A binder to this site on small ribosomal subunit protein uS19 has to cover nonpolar side chains spread across loops and short helices, without stranding the backbone groups and acidic residues beside them away from water. The binder here was a nanobody, numbered sequentially along its chain, as was the target.

Target sequence: MSRSVWKGPFVDAYVLKKAAAVRESGRNEVIKIWSRRSTILPQFVGLTFGVYNGQKHIPVNVTEDMIGQKFGEYSPTRTYYGHAADKKAKRK

Starting nanobody: QVQLVETGGGLVQAGGSLRLSCATSGFSISGSIGGWYRQAPGKERELVASIAWLGYTYYADSVKGRFTISRDNAKNTISLEMNSLKPDDTAVYYCNIIIFRGGPTRNWGQGTQVTVSS

Predicted starting complex, target first:
């Protein structure tokens, strides 16, 4: 069986449900999620997610260039200062 | 190698219809995210429509109700049906496929011109 028939990368069902509800409501509200490993889908563009980083929900405005990445990439965990935590962190 | 070939662009009168097709090879579009972007002169490229591997779709507000994106996994194609075209839809349209091989990789077509005359 070919790898080409595999389902796509992971997305938590509750993230899909919350995003659909906010989209249908038309309200501009922050969608709190804990699912850092979920893939950012095209239907999330223009929505704002509060992505948990272990301490608080970091607001993440989804743009089209984020499609295909994971939510956790945009909600950095608290970094202990003083050494090798500086990998590919994005500066403000 | 991954290849994307766009067809179906052209000149059409306002109110008309066009169907864009993106033929892909070198990979299966199963499990990928497909989309159509457009760029008008002097403007930034914008997402027009997208379709995920589970059939979830997204449409920009400016095209909602007029454009329909679809995928055919057996033919390895992603298509955009454009109805009720307006002069503001004039742009170069690009097919985009995000393939997940260890991580997301974006692949772009060469673009096809759509011109809508008034």
């Amino acid at each position: 069986m070919s790898r080409s028939v595999w389902k796509g990368p992971f997305v938590d069902a509750y993230v899909l449900k919350k995003a659909a509800a906010v989209r249908e409501s038309g309200r501009n509200e922050v969608i709190k999620i804990w699912s850092r490993r979920s893939t950012i889908l095209p239907q999330f563009v223009g929505l704002t997610f509060g992505v948990y980083n272990g301490q608080k929900h970091i607001p993440v405005n989804v743009t089209e260039d984020m499609i295909g990445q994971k939510f956790g990439e945009y909600s950095p965990t608290r970094t202990y200062y003083g050494h090798a935590a500086d990998k590919k962190a994005k500066r403000k | 190698q991954v290849q994307l070939v766009e067809t179906g662009g052209g000149l059409v009168q306002a109110g008309g219809s066009l169907r864009l097709s993106c033929a892909t090879s070198g990979f299966s579009i199963s499990g990928s995210i497909g989309g159509w972007y457009r760029q008008a002169p002097g403007k930034e490229r914008e997402l027009v429509a997208s379709i995920a591997w589970l059939g979830y779709t997204y449409y920009a507000d400016s095209v909602k109700g007029r454009f329909t994106i679809s995928r055919d996994n057996a033919k390895n194609t992603i298509s955009l049906e454009m109805n009720s075209l307006k002069p503001d839809d004039t742009a170069v349209y690009y097919c985009n496929i995000i393939i997940f091989r260890g991580g997301p990789t974006r692949n772009w077509g060469q673009g096809t011109q759509v011109t809508v005359s008034s």

All structures and changes in binding were computed, and no measurement confirmed them. Each design was compared with its parent, the best design up to that point. Edited residues belong to the nanobody, and the residues they contact belong to the target.

## Design 1: position 50

Ser50→Gly removed a CDR2 side chain that rested against the target's Pro42. The edit was predicted to stabilize the complex, and this design became the parent. Gly50 only grazed Pro42, and the nanobody's Trp53 lost Gly8 and Val11. These losses do not explain the gain, though removing a hydroxyl beside a nonpolar ring may have helped.

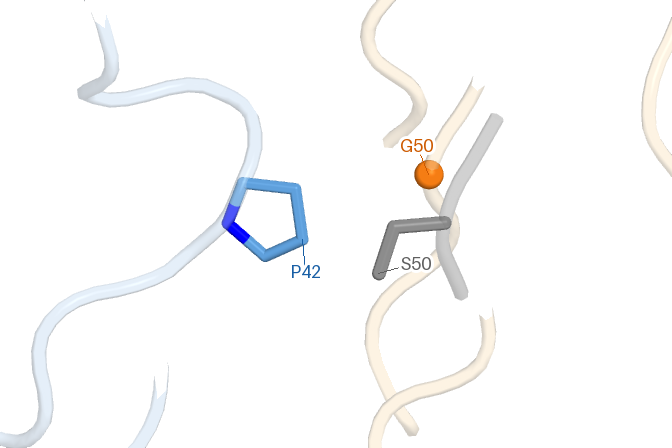
Ser50→Gly beside Pro42, with the old side chain gray, the new residue orange and target residues blue. Each close-up shows one of several predicted models, with close polar atoms joined by dashes; only those that persist from model to model count as bonds in the text.

## Design 2: positions 100 and 102

In CDR3, Phe100→Asp replaced a ring lying against Pro9, Thr39 and Gly68, while Gly102→Gln changed a residue without steady contact. The design was far less likely to bind, by the model, and could not be placed reliably. Burying a carboxylate in place of the ring is a plausible cause, although the edits were not separated.

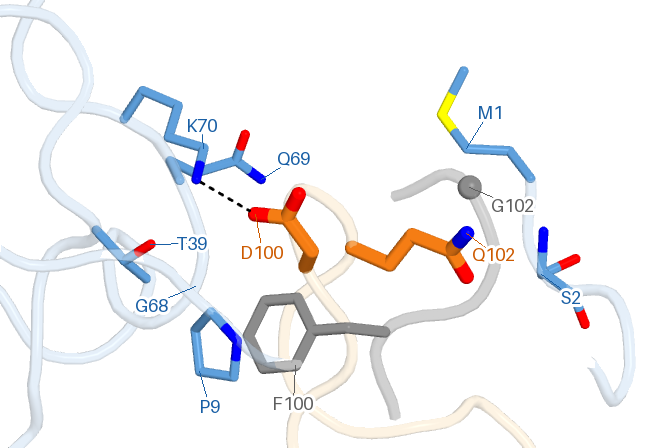
Phe100→Asp and Gly102→Gln near Pro9, Thr39, Gly68 and Gln69.

## Design 3: positions 56 and 58

Tyr56→Gln and Tyr58→Ser removed CDR2 rings, the first touching Leu16 and Gln43, the second Pro42, Gln43 and Val45. The pair outperformed the parent in silico and was carried forward. Gln56 only brushed its old partners, while Ser58 stayed against Pro42 and Gln43 and hydrogen-bonded to the Pro42 backbone. Smaller polar residues may fit this helix edge better.

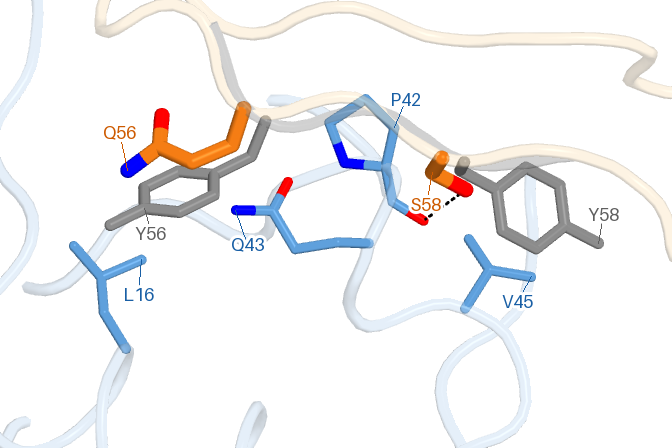
Tyr56→Gln and Tyr58→Ser with Leu16, Pro42, Gln43 and Val45.

## Design 4: positions 28, 30 and 50

Ser28→Arg and Ser30→Phe enlarged CDR1 residues that had no stable contact, and Gly50→Ser restored the serine near Pro42. Together they were predicted to weaken binding greatly. No trustworthy pose emerged. The reversal at position 50 probably contributed, given design 1, but the added bulk may also have interfered.

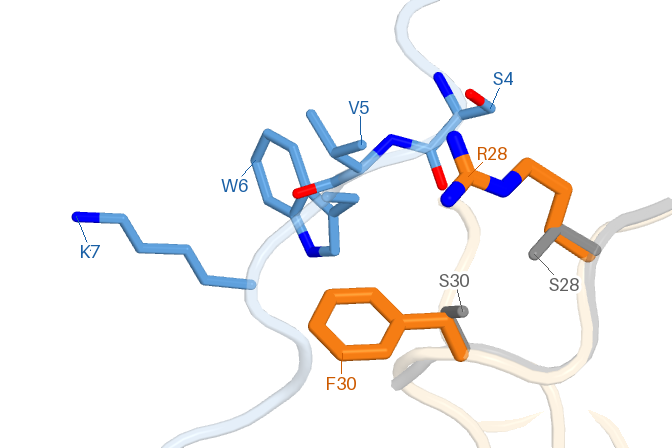
Ser28→Arg and Ser30→Phe, overlaid on the parent's pose near Ser4, Val5, Trp6 and Lys7.

## Design 5: positions 51, 53 and 106

Ile51→Met changed a residue that skimmed Pro42, and Trp53→Met replaced the indole covering Pro9, Phe10, Val11, Thr39 and Leu41. Arg106→Ile removed CDR3 hydrogen bonds to the backbone of Glu64, Asp65 and Ile67. The combination was expected to hurt badly, and its placement was uncertain. Losing either the broad ring or the hydrogen-bond donor could account for that.

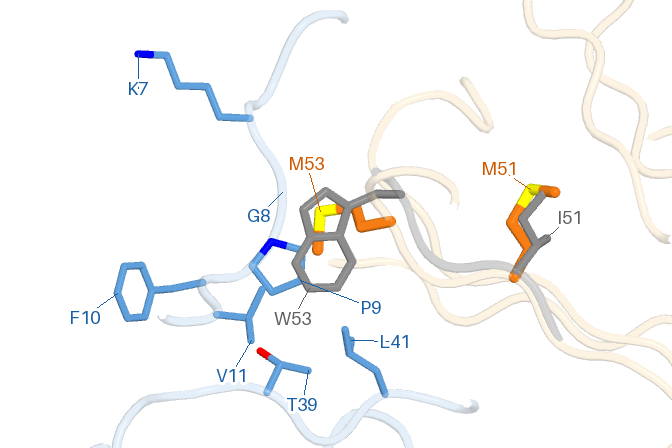
Ile51→Met and Trp53→Met, superimposed on the parent's pose beside Pro9, Phe10, Val11, Thr39 and Leu41.

## Design 6: position 100

Phe100→Tyr added a hydroxyl to the ring that met Pro9, Thr39 and Gly68. Predicted binding was essentially unchanged, so the parent stayed. Tyr100 kept Pro9 and Gly68, lost Thr39 and hydrogen-bonded to the Gly68 backbone. The new bond may simply have offset the lost packing.

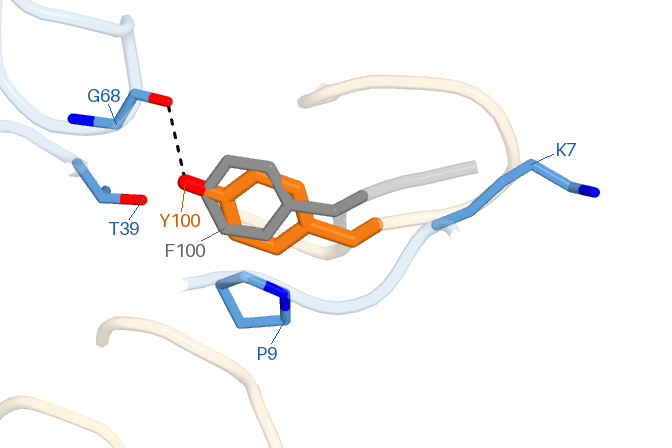
Phe100→Tyr with Lys7, Pro9, Thr39 and Gly68.

## Design 7: positions 56 and 58

Gln56→Leu replaced a residue in light contact with Leu16 and Gln43, and Ser58→Thr added a methyl to the serine bonded to the Pro42 backbone. This design underperformed in silico and was dropped. Leu56 settled against Leu16, and Thr58 still touched Pro42 and Gln43, but the hydrogen bond disappeared, as did the contact between the nanobody's Trp53 and Thr39. The extra nonpolar contact apparently did not repay those losses.

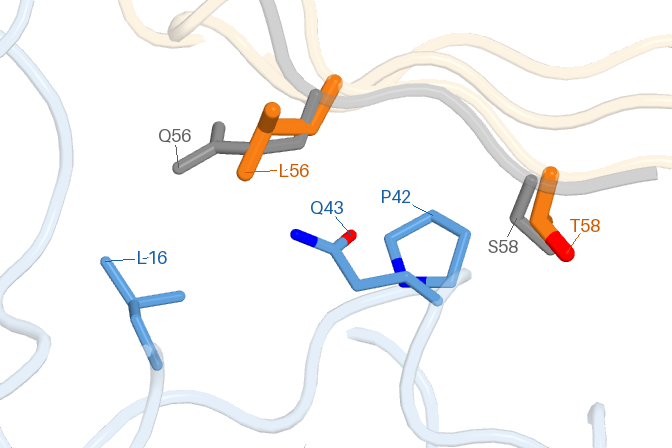
Gln56→Leu and Ser58→Thr with Leu16, Pro42 and Gln43.

## Design 8: positions 31, 53 and 57

Gly31→Ala and Thr57→Ile altered residues that grazed Pro9 and Gln43, respectively, while Trp53→Tyr shrank the ring spanning Pro9 to Val11, Thr39 and Leu41. The edits were predicted to destabilize the complex severely. Tyr53 touched Gly8, Pro9 and Leu41 and bonded to the Pro9 backbone, but gave up Phe10, Val11 and Thr39. Ala31 made only glancing contacts, Ile57 made no steady ones, and the nanobody's Ser58 stopped packing against Pro42. Reduced coverage at position 53 is the likeliest cause, though it was not isolated.

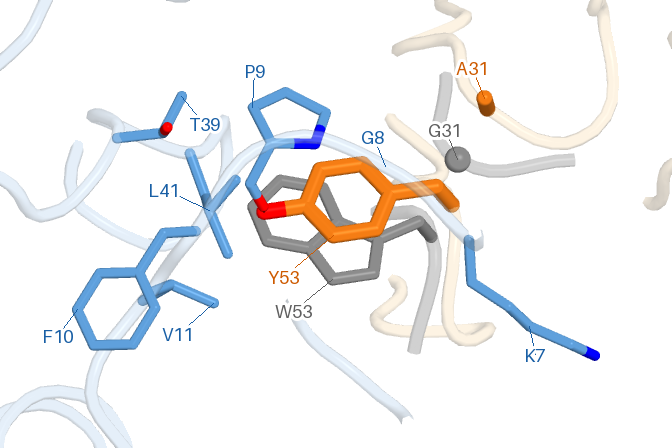
Gly31→Ala and Trp53→Tyr beside Gly8, Pro9, Phe10, Val11, Thr39 and Leu41.

## Design 9: positions 33 and 98

Ile33→Met in CDR1 and Ile98→Ala in CDR3 changed residues that both touched Ile67, with Ile33 also meeting Pro42. By the model, binding became much less likely. No dependable pose was found. A flexible chain and a lone methyl may have left Ile67 poorly covered.

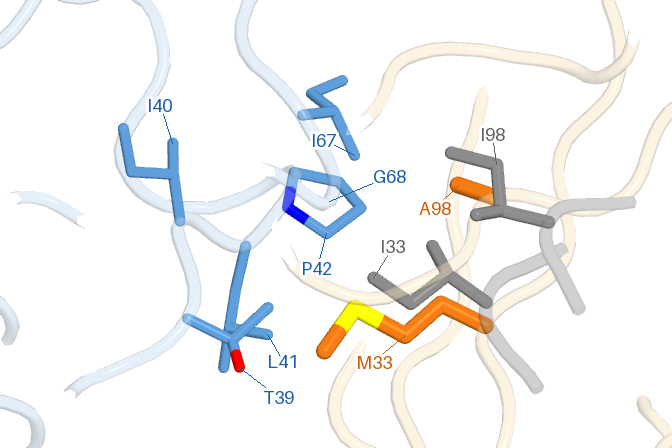
Ile33→Met and Ile98→Ala, overlaid on the parent's pose near Leu41, Pro42, Ile67 and Gly68.

## Design 10: position 33

Ile33→Tyr put an aromatic ring where isoleucine had contacted Pro42 and Ile67. This edit alone was expected to hurt greatly, and it left the binding geometry unresolved. The space probably suits a compact aliphatic group better than a long ring with a polar tip.

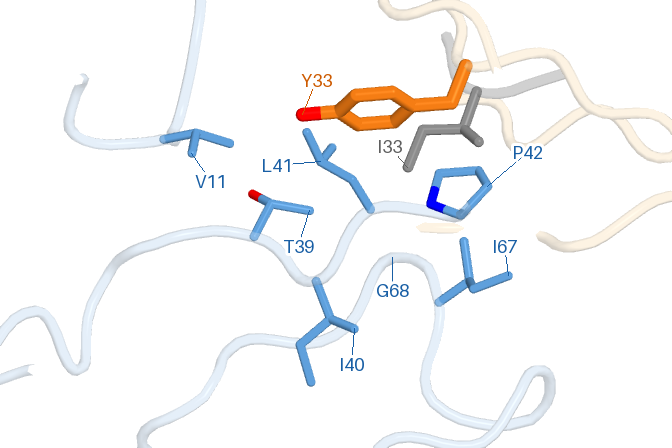
Ile33→Tyr with Thr39, Leu41, Pro42 and Ile67.

## Design 11: positions 31, 34 and 54

In CDR1, Gly31→Pro changed a residue that brushed Pro9, and Gly34→Pro one without steady contact. In CDR2, Leu54→Phe enlarged a side chain that just reached Val11 and Leu16. The set was predicted to strengthen binding and became the new parent. Pro31 lay against Pro9, and Phe54 against Val11, Leu16 and Leu41, while Pro34 still had no steady partner. The nanobody's Phe100 gained Trp6, and its Leu47 traded Glu64 for Pro42. Fuller nonpolar coverage and a stiffer CDR1 may both have helped, but no single edit can be credited.

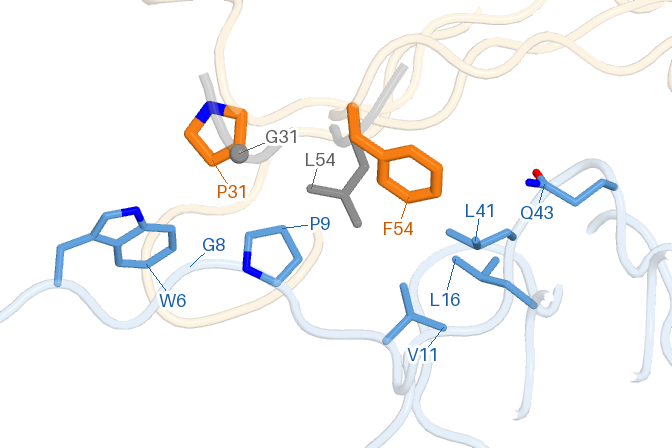
Gly31→Pro and Leu54→Phe with Pro9, Val11, Leu16 and Leu41.

## Design 12: position 98

Ile98→Gln placed an amide where isoleucine had pressed against Ile67 and Gly68. The design underperformed its parent by a wide margin in silico, with no convincing pose. An amide facing this nonpolar surface would probably shed water without finding hydrogen-bond partners.

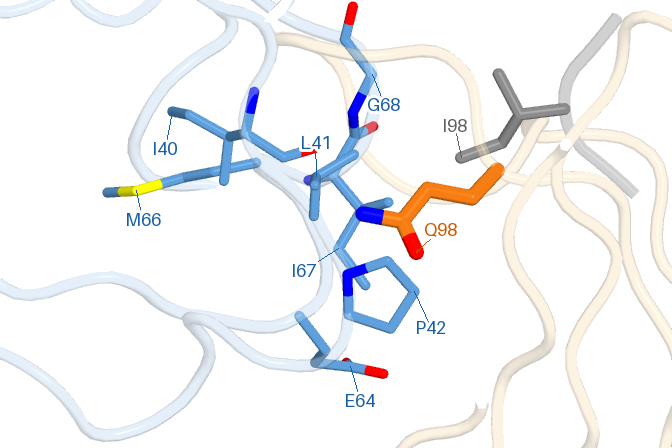
Ile98→Gln, superimposed on the parent's pose near Pro42, Met66, Ile67 and Gly68.

## Design 13: positions 58 and 100

Ser58→Asn changed the residue against Pro42 and Gln43, and Phe100→Val removed the ring touching Trp6, Pro9, Thr39 and Gly68. A large weakening of binding was predicted. Asn58 kept only Gln43, and Val100 only Pro9. Elsewhere on the nanobody, Pro31 lost Pro9 and Tyr37 lost Glu64, although Pro104 gained Gln69. Valine was probably too short to bridge the target's loops, and Asn58 may have added to the cost.

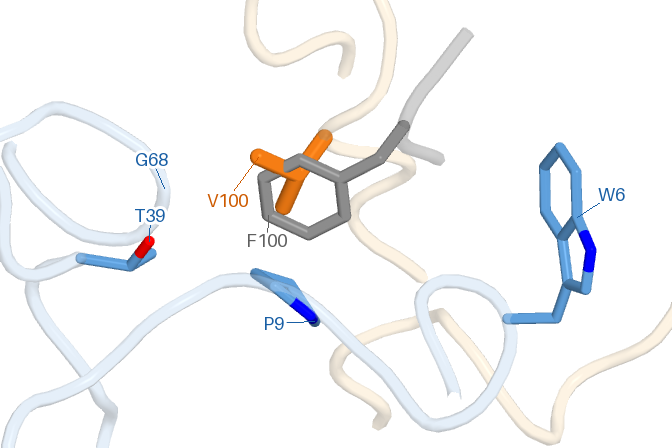
Phe100→Val with Trp6, Pro9, Thr39 and Gly68.

## Design 14: position 104

Pro104→Leu replaced the CDR3 proline resting on Gly68. The model rated this design far less likely to bind and could not settle on its placement. Proline may hold the loop in shape, or leucine may be too bulky so close to the target's backbone.

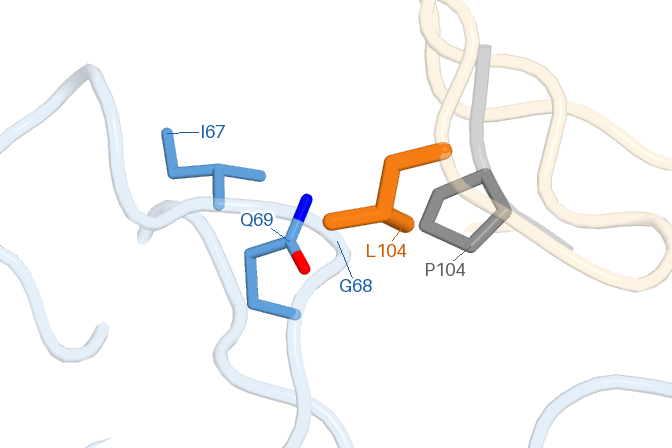
Pro104→Leu, overlaid on the parent's pose beside Ile67, Gly68 and Gln69.

## Design 15: position 98

Ile98→Phe enlarged the side chain contacting Ile67 and Gly68 while keeping it nonpolar. It was predicted to destabilize the complex sharply, and no reliable pose resulted. Taken with the glutamine and alanine variants, this suggests that the position needs isoleucine's shape as well as its hydrophobicity.

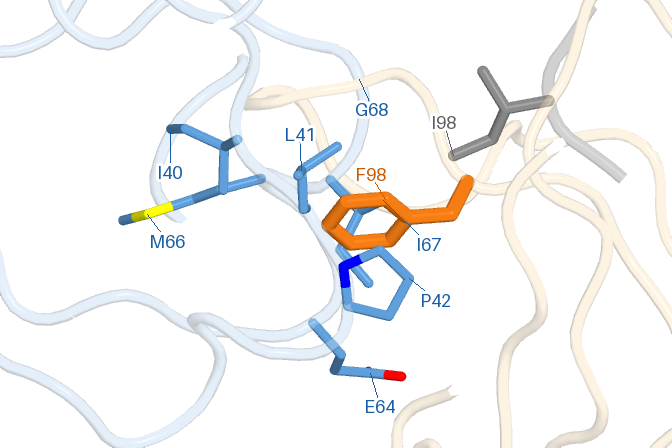
Ile98→Phe, superimposed on the parent's pose near Pro42, Met66, Ile67 and Gly68.

## Design 16: position 106

Arg106→Lys exchanged the cation that hydrogen-bonded to the backbone of Glu64 and Ile67. The two designs performed about equally in silico, and arginine was retained. Lys106 bonded to the Asp65 backbone instead, while the nanobody's Leu47 regained Glu64 through packing and a backbone hydrogen bond. Either long, positive donor seems able to serve this acidic stretch.

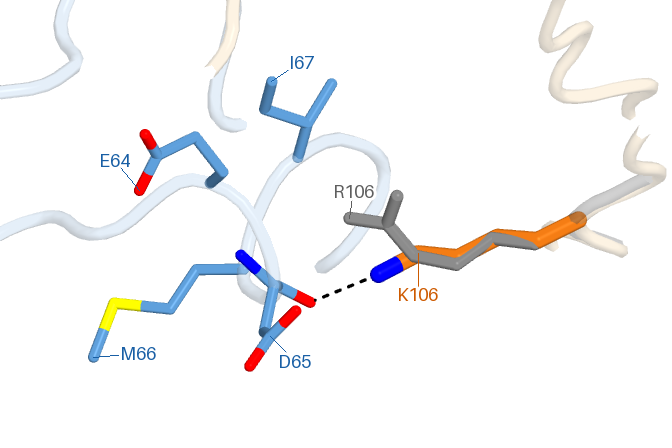
Arg106→Lys with Glu64, Asp65, Met66 and Ile67.

## Design 17: positions 54 and 106

Phe54→Tyr added a hydroxyl to the ring against Val11, Leu16 and Leu41, and Arg106→Gln shortened and neutralized the donor to the Glu64 and Ile67 backbone. The pair was expected to hurt substantially, and its pose was indeterminate. A buried hydroxyl, the lost charge and reach, or both could be responsible.

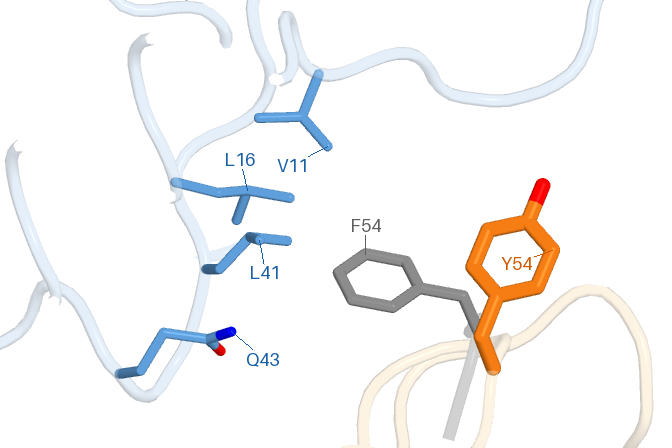
Phe54→Tyr, overlaid on the parent's pose beside Val11, Leu16, Leu41 and Gln43.

## Design 18: positions 54, 58 and 100

Phe54→Tyr again altered the ring on Val11, Leu16 and Leu41. Ser58→Tyr restored bulk beside Pro42 and Gln43, and Phe100→Arg put a charge among Trp6, Pro9, Thr39 and Gly68. Predicted binding was far weaker, with no credible placement. Arginine seems ill suited to that largely nonpolar site, but each edit could have contributed.

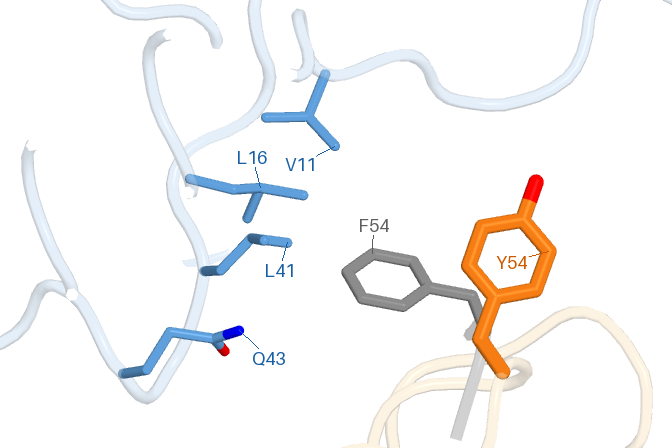
Phe54→Tyr, superimposed on the parent's pose with Val11, Leu16, Leu41 and Gln43.

## What the predictions favor

The best design overall was design 11, carrying Gly31→Pro, Gly34→Pro, Ser50→Gly, Leu54→Phe, Tyr56→Gln and Tyr58→Ser. It far outperformed the starting nanobody in silico, and its interface was modelled with confidence.

Final nanobody: QVQLVETGGGLVQAGGSLRLSCATSGFSISPSIPGWYRQAPGKERELVAGIAWFGQTSYADSVKGRFTISRDNAKNTISLEMNSLKPDDTAVYYCNIIIFRGGPTRNWGQGTQVTVSS

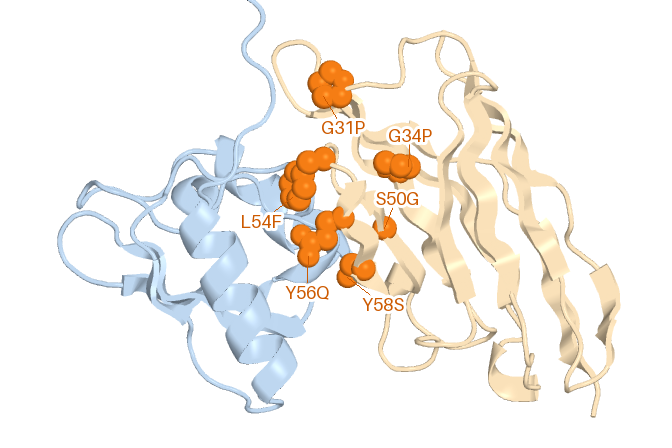
The final complex, with the target pale blue, the nanobody pale orange and side chains that differ from the start as orange spheres.

The predictions favored aromatic cover for the target's nonpolar patch: Trp53 across Pro9, Val11 and Leu41, Phe54 against Val11 and Leu16, and Phe or Tyr at position 100 between Pro9 and Gly68. Around the target's Ile67 and Gly68, they favored the compact Ile33, Ile98 and Pro104, where every single substitution tried was predicted to be very costly.

Beside the target's Pro42 and Gln43, less bulk was preferred: Gly50, Ser58 and Gln56, the last hydrogen-bonding to Gln43 in the final model. The backbone from Glu64 to Ile67 was served by Arg or Lys at position 106. The prolines at 31 and 34 were supported only together with Phe54.

The clearest things to avoid were aromatic rings at 33 or 98, an amide at 98 and leucine at 104. Charged or small residues at 100, smaller side chains at 53, tyrosine at 54 and neutral residues at 106 were also disfavored, though only in designs with other edits.